User: What is the target, and where does the binder sit on it? The binder is a 75-residue minibinder.

Target sequence: MKNKRKVEVIDYQSDWKKKFEDEAEILREILKDIIVDIHHIGSTAIPNIKAKPIIDILIEVKEIDKVDQFNDKLIQQGYIPLGENGIPNRRFFIKGDDINRTHHVHIFQTGNPEIARHIRFRDYLINHPDEAKAYSDLKDELAKKYPYNIEEYIKGKDHFIKEIDQKATKER

Starting binder sequence: QKPYSELNPGERLERYEEEMVEARGYADEGLYTNALALLAFMKLHLPEFAPQVGRLIEETFDKDDELVEADTNPR

Modelled complex:
């Protein structure tokens, strides 16, 4: 109880795009020898929806195993390397502290289906503002209902996320 | 205070022991990101203790509910 962080979502911030671009420039330089592309993903990439103010960045690389040799440089930039963290063939990084978590970085190799899935999810909600608003309202409701239970907050979003993934796949 | 590269083996052991206590303290307070950051740094710079540091990383990761949220995988 005493150690639980409050679940908070905030209104869309127009500076999230700049925060992504500034960090992407740094990450692109660090990974320049292996990077294929870099994308702003997740809720902060979708205009006009509420989100936790954490910038999710997806990086496509040529060879996922070569990412590990850059861990020292990423640590020096304030990143914590967490390995796959539950998703096979991912490299996952977080930046910030327990008060001020600012970025999540997801790195996948070219051809990994997670790349297309994240991009389709984002693009679908950008192109369907009514469903983006429904997602925003759901997150706001869950944060109010489970302010100290992040597990229930995440679980409450799961069905909606899966429905959007299916719709985004069918729409192409 | 001293860079890890300037520590002799005895000083590296002392630093390891002090930093393990510090990392566990962060985790006991629910400051899991701070614990993981210190442990990741220790694993890089004190590789002779990598098995022990790695075990605490795993223990700390299992407690940090926010890392599960950061994953937008709809599994």
């Amino acid at each position: 109880m005493k150690n639980k962080r409050k679940v908070e979502v905030i209104d869309y911030q127009s500076d999230w795009k700049k925060k992504f671009e500034d960090e992407a420039e740094i990450l692109r330089e660090i990974l320049k020898d292996i990077i294929v592309d870099i994308h702003h993903i997740g809720s902060t990439a979708i205009p006009n929806i509420k989100a936790k103010p954490i910038i999710d960045i997806l990086i496509e690389v040529k060879e996922i195993d070569k990412v590990d040799q850059f861990n020292d440089k990423l640590i020096q930039q304030g990143y914590i390397p967490l390995g796959e963290n539950g998703i096979p063939n991912r490299r996952f990084f977080i930046k910030g502290d327990d008060i001020n978590r600012t970025h999540h970085v997801h790195i996948f190799q070219t051809g990994n289906p997670e790349i297309a899935r994240h991009i389709r999810f984002r693009d679908y909600l950008i192109n369907h503002p009514d469903e983006a608003k429904a997602y925003s309202d759901l997150k706001d409701e869950l944060a109010k209902k489970y302010p100290y239970n992040i597990e229930e907050y995440i679980k409450g979003k799961d069905h909606f996320i899966k429905e959007i993934d299916q719709k985004a796949t069918k729409e192409r | 205070q001293k860079p890890y590269s300037e520590l002799n083996p005895g000083e590296r052991l002392e630093r390891y022991e002090e930093e393990m206590v510090e990392a566990r303290g962060y985790a006991d307070e629910g400051l899991y990101t701070n614990a993981l950051a210190l442990l990741a740094f220790m694993k890089l710079h004190l590789p002779e203790f990598a098995p022990q540091v790695g075990r605490l990383i795993e223990e700390t990761f299992d407690k940090d509910d926010e890392l599960v949220e950061a994953d937008t995988n709809p599994r």

Model: The target is a GrpB family protein from the Terrabacteria group. Its site includes hydrophobic strand residues (I80, L82, F92, I94), polar loop residues (N85, R90, D97, D98, R101) and a helical stretch from I150 to K162. Every structure and every effect on binding here is computed, not measured.

User: Binder G30, in a loop, only grazes target N3 and D98, and the binder's terminal R75 has no lasting partner. Is binding predicted to be better or worse after G30T/R75W?

Model: Worse, apparently. The variant cannot be placed reliably on the target, so its contacts offer no explanation, and neither edit can be singled out. The start remains the incumbent, the best design so far.

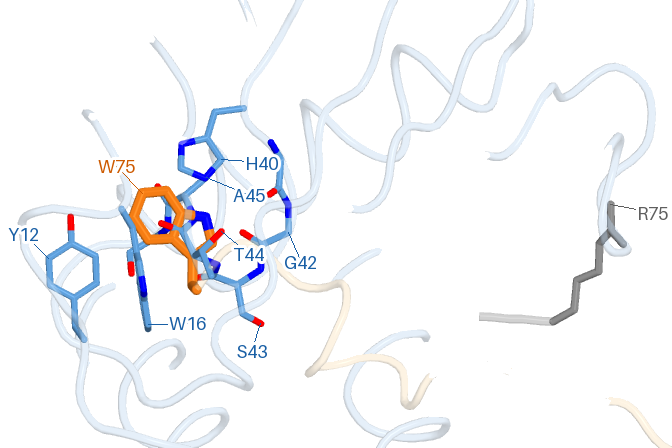
R75W is laid onto the earlier pose near target H40 to I46, with the old side chain gray, the new one orange and target residues blue. Dashes in these pictures mark polar contacts in a single prediction; the discussion ignores those that don't recur across predictions.

User: Say whether G30Y alone, at that same glycine beside target N3 and D98, raises predicted binding.

Model: It doesn't; it lowers it, and again the pose is uncertain. Glycine allows backbone angles that other residues resist, so both results would fit a loop that needs this freedom or has little room.

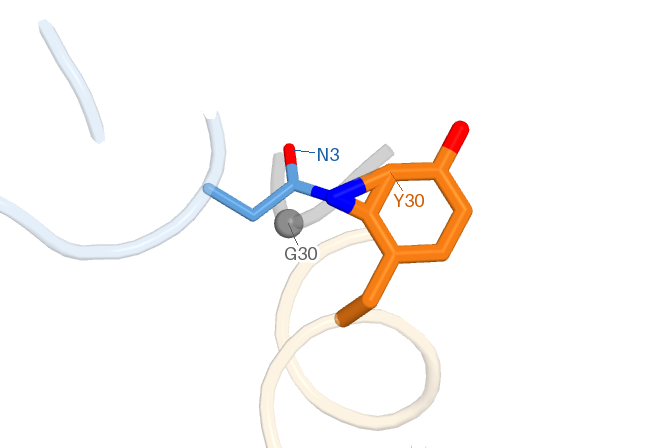
G30Y is shown with target N3.

User: Binder D28, in helix 1, makes a backbone hydrogen bond to target N3, and N73 in the binder's tail brushes target R117. Is D28F/N73S likely to strengthen binding?

Model: No, it is predicted to weaken it. Without a trustworthy pose, the cause stays open, and the start is still the incumbent.

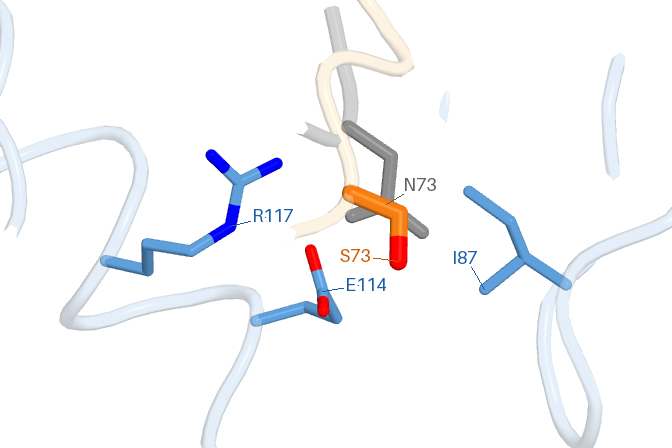
N73S is shown with target I87, E114 and R117.

User: Binder D65, at the start of helix 4, forms a salt bridge with target K4 and rests against I150. Does D65P give better predicted affinity than the incumbent has?

Model: Yes, better modelled affinity, and D65P is carried forward. P65 gives up the salt bridge and lies against target I150 and E151, while binder N73 reaches target I161. Proline is often comfortable in a helix's first turn, so it may steady this segment while offering a compact nonpolar surface.

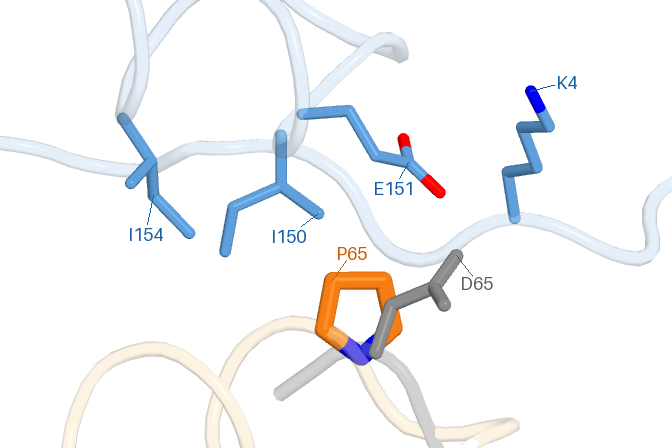
D65P is shown with target K4, I150, E151 and I154.

User: Further along helix 4, binder D71 forms a salt bridge with target R90. True or false: D71R would boost predicted affinity.

Model: True, computed affinity goes up, and the incumbent becomes D65P/D71R. R71 lies along target N85 and hydrogen-bonds to its backbone, while its own backbone bonds to target R90. Arginine's reach and hydrogen-bond donors probably suit this loop well enough to outweigh the lost charge pair.

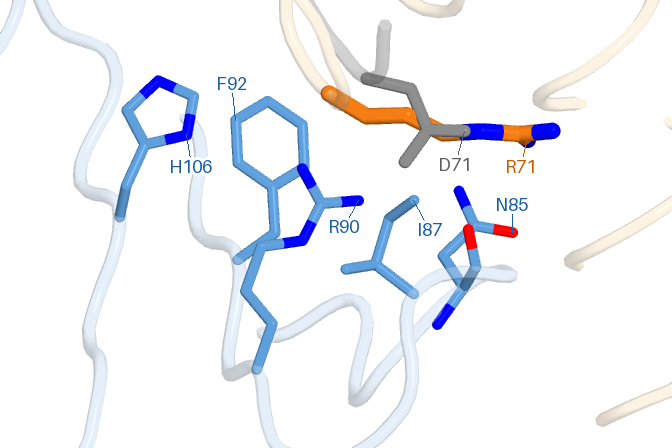
D71R is shown with target N85, I87, R90, F92 and H106.

User: Binder F41, in helix 2, leans on target I75. Would the binder be expected to bind better or worse after F41K?

Model: Worse, by the prediction. K41 finds no stable partner, and binder P65 loses touch with target E151. A flexible, charged side chain is probably a poor substitute for an aromatic ring against isoleucine, so F41 stays.

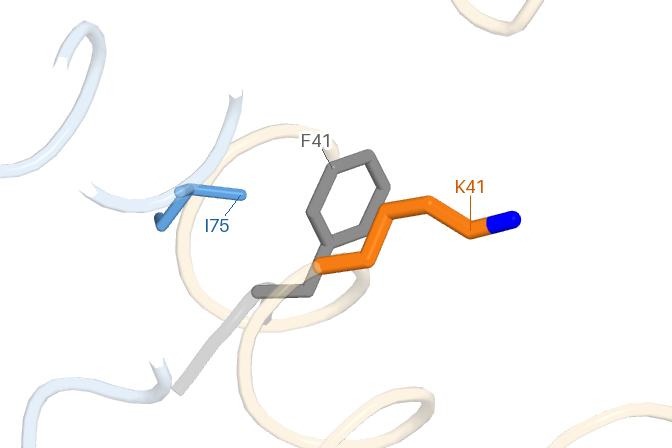
F41K is shown with target I75.

User: Binder Y32 bonds through its backbone to target D98. Binder E69 touches target I154 and forms a salt bridge with K157. Say whether Y32N/E69W raises predicted binding.

Model: It doesn't; it lowers it sharply. N32 keeps the backbone bond, and W69 meets target I154 and K155, but the K157 bridge is gone. So is the bridge from binder D64 to target R101. Losing these charge pairs may be the cost, though the two edits are not separated.

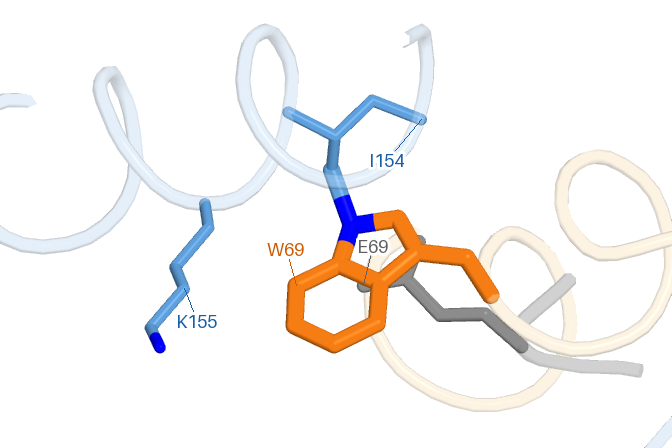
E69W is shown with target I154 and K155, the old binder laid onto the new pose.

User: Binder A37, in helix 2, sits against target I80, and binder F61, in helix 3, contacts target L82, N85 and F92. Is A37R/F61I likely to strengthen binding?

Model: Yes, and the predicted gain is large. R37 keeps the contact with target I80 and hydrogen-bonds to the backbones of G78 and G96. I61 touches only target L82, while binder L36 gains target I80 and binder L67 gains target L82. Arginine may tie down two target loops as the smaller isoleucine lets its neighbours settle, but neither edit can take the credit alone. The incumbent is now A37R/F61I/D65P/D71R.

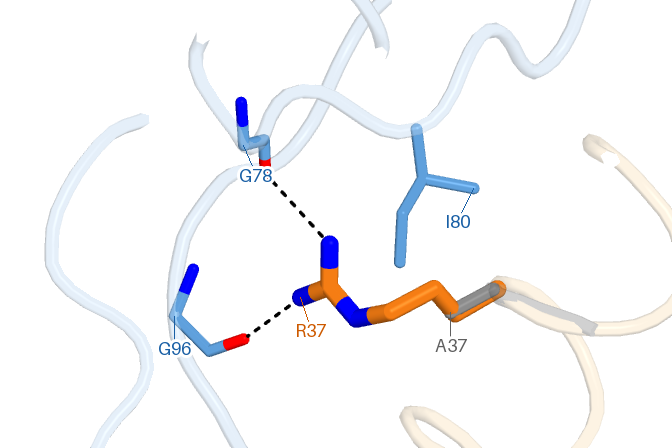
A37R is shown with target G78, I80 and G96.

User: Binder E66 forms salt bridges with target K52 and R101 and touches H104 and I150. Binder R71 hydrogen-bonds to target N85 and lies along it and G86. Does E66M/R71W give better predicted affinity than the incumbent has?

Model: No, poorer modelled affinity. The pose shifts, with M66 against target R5 and I150, and W71 among target V7, K52, I150, Y153 and I154. That new packing apparently fails to repay the lost salt bridges and the hold on the N85 loop.

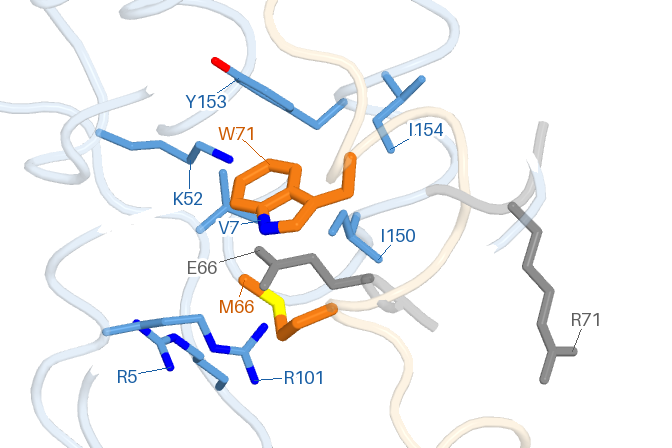
E66M/R71W is shown with target R5, V7, K52, R101, I150, Y153 and I154, the old binder laid onto the new pose.

User: Binder Y32 has its backbone bond to target D98. Binder L67 nestles among target L82, F92 and I94, with a backbone bond to N85. True or false: Y32F/L67Y would boost predicted affinity.

Model: False; computed affinity falls a long way. Both backbone bonds survive, but Y67 trades target F92 for R101, and binder T72 and P74 let go of target R117. Tyrosine may be too large and polar for this hydrophobic patch, although Y32F could contribute too.

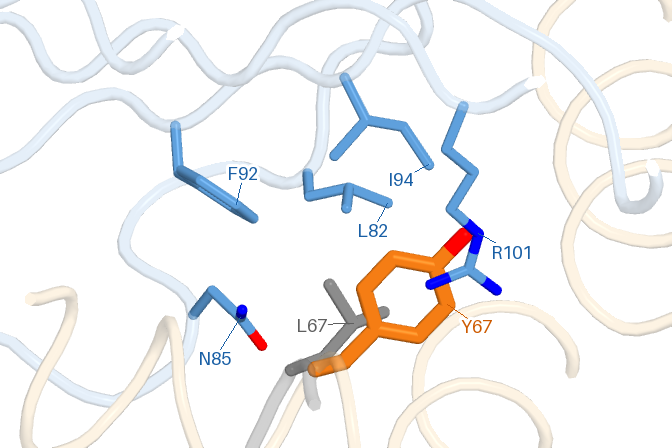
L67Y is shown with target L82, N85, F92, I94 and R101.

User: Binder T33, early in helix 2, sits against target D97 and D98 and hydrogen-bonds to D98 and R101. Is binding predicted to be better or worse after T33K?

Model: Worse, it seems. K33 keeps the backbone bond to target D98, but loses the side-chain hydrogen bonds and brings a positive charge close to target R101. Binder R37 also loses its bonds to the target backbone. Repulsion and crowding probably outweigh any attraction to the nearby aspartates.

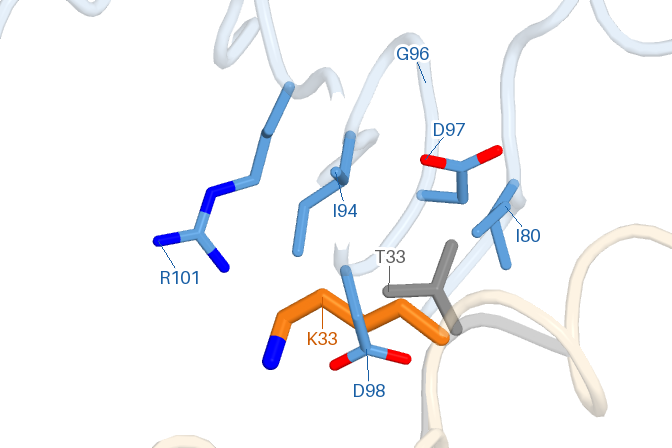
T33K is shown with target I94, D97, D98 and R101.

User: Binder L31, in a loop, touches target D98, and binder L44, in helix 2, touches target D72 and I75. Say whether L31K/L44V raises predicted binding.

Model: It doesn't; modelled binding is roughly flat. K31 still meets target D98 and adds N3, while V44 keeps both of leucine's partners. The preserved contacts may explain the tolerance, and the incumbent stands.

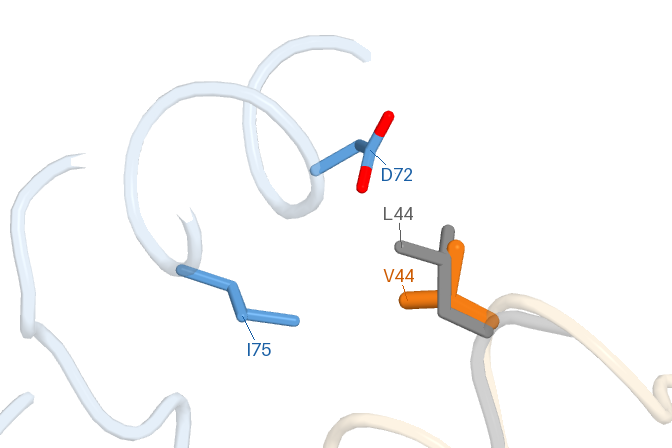
L44V is shown with target D72 and I75.

User: Binder R71 lies along target N85 and G86, with a hydrogen bond to N85. Is R71H on its own likely to strengthen binding?

Model: No, it is predicted to weaken it greatly. H71 touches target N85, G86 and I87 but makes no hydrogen bond, and binder L67 comes away from target F92. Histidine is shorter and mostly uncharged. Taken with the aspartate and tryptophan designs, this suggests that the position favors a long donor able to bond to the N85 loop.

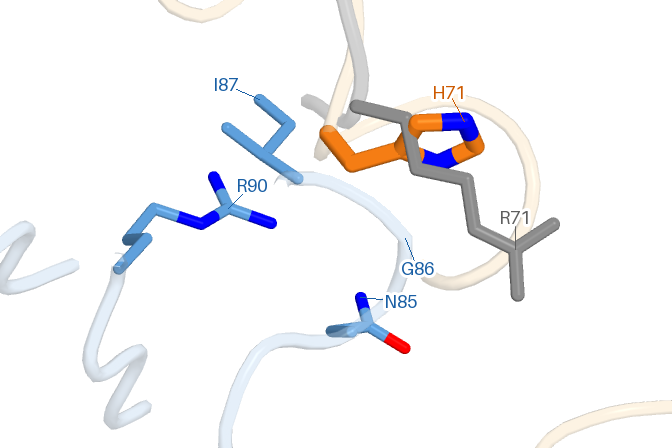
R71H is shown with target N85, G86, I87 and R90.

User: Binder L36, in helix 2, rests on target I80 and L82. Does L36Y give better predicted affinity than the incumbent has?

Model: No, about equal modelled affinity. Y36 keeps both contacts and reaches target I94, but binder L67 loses target L82. There seems to be room for a ring, with gains and losses cancelling, so L36 stays.

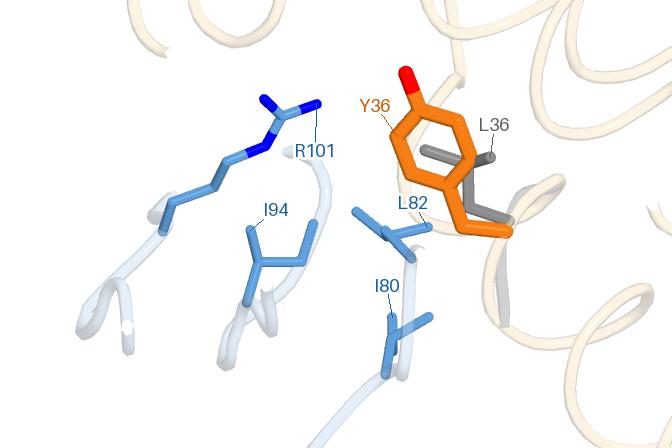
L36Y is shown with target I80, L82, I94 and R101.

User: Binder T33 hydrogen-bonds to target D98 and R101. True or false: T33N would boost predicted affinity.

Model: False; computed affinity stays about level, and T33 is kept. N33 still bonds to target R101 and, through its backbone, to D98. It adds a bond to the backbone of target G96, while binder R37 loses its bond to target G78. Set beside lysine, this suggests that a small, neutral, polar residue is what fits here.

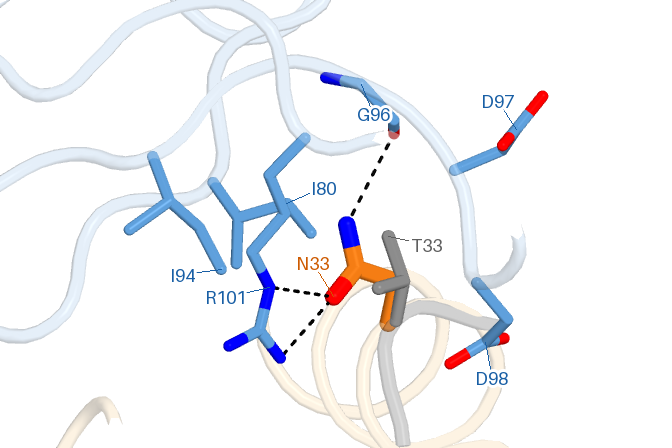
T33N is shown with target I80, G96, D97, D98 and R101.

User: Binder I57, in helix 3, makes no consistent contact with the target. Would the binder be expected to bind better or worse after I57F?

Model: Worse, according to the prediction. F57 reaches target I80 and L82, but binder L36 loses target L82, binder R37 its bond to target G78, and binder P65 target I150. The ring may be intruding on a patch that is already well filled.

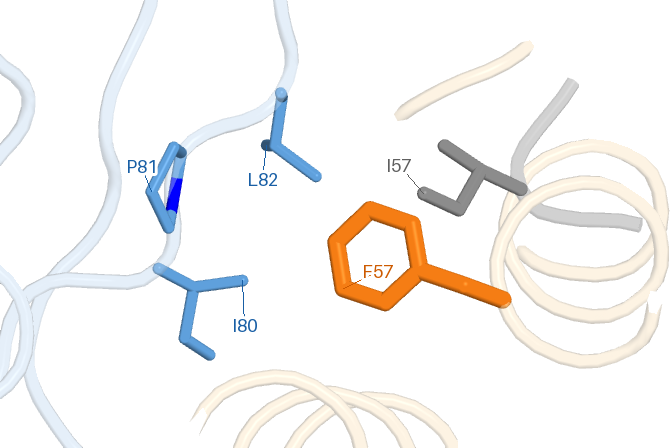
I57F is shown with target I80, P81 and L82.

User: Which design comes out best overall?

Model: It is A37R/F61I/D65P/D71R, which is predicted to bind far better than the start and has a confidently modelled interface.

Its sequence: QKPYSELNPGERLERYEEEMVEARGYADEGLYTNALRLLAFMKLHLPEFAPQVGRLIEETIDKDPELVEARTNPR

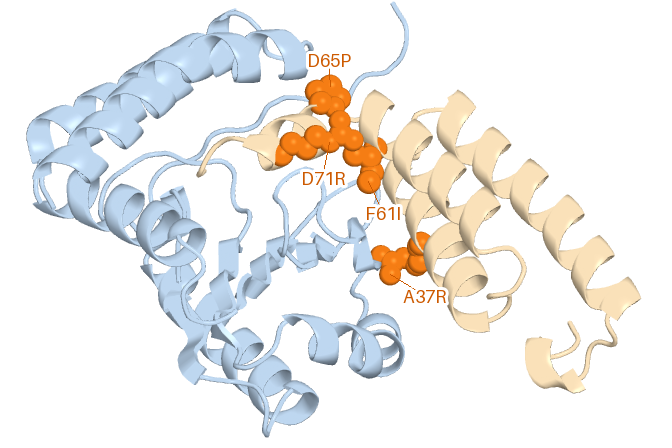
The whole final complex has the target in pale blue and the binder in pale orange, with side chains that differ from the start as orange spheres.

User: What does this target want from a binder?

Model: The predictions favor a hydrophobic centre of moderately sized side chains. Binder L36, I61 and L67 cover target I80, L82, F92 and I94, while binder F41 and L44 cover target I75. Tyrosine at binder position 36 is tolerated, as is L31K/L44V.

Around that centre, they favor hydrogen bonds to the target's loops. That means arginine at binder position 71 for target N85, and threonine or asparagine at 33 for target D98 and R101. Arginine at binder position 37 reaches the backbones of target G78 and G96, though its benefit is seen only together with I61. In binder helix 4, proline is favored at 65, and the best design keeps E66 and E69 paired with the target's basic residues.

They disfavor replacing binder G30, lysine at 33 or 41, histidine at 71 and phenylalanine at 57. Methionine at 66 and bulky aromatics at 67, 69 or 71 also look unfavorable, although that evidence comes from paired edits. New contacts seem to help little when they cost the hydrogen bonds and salt bridges already in place.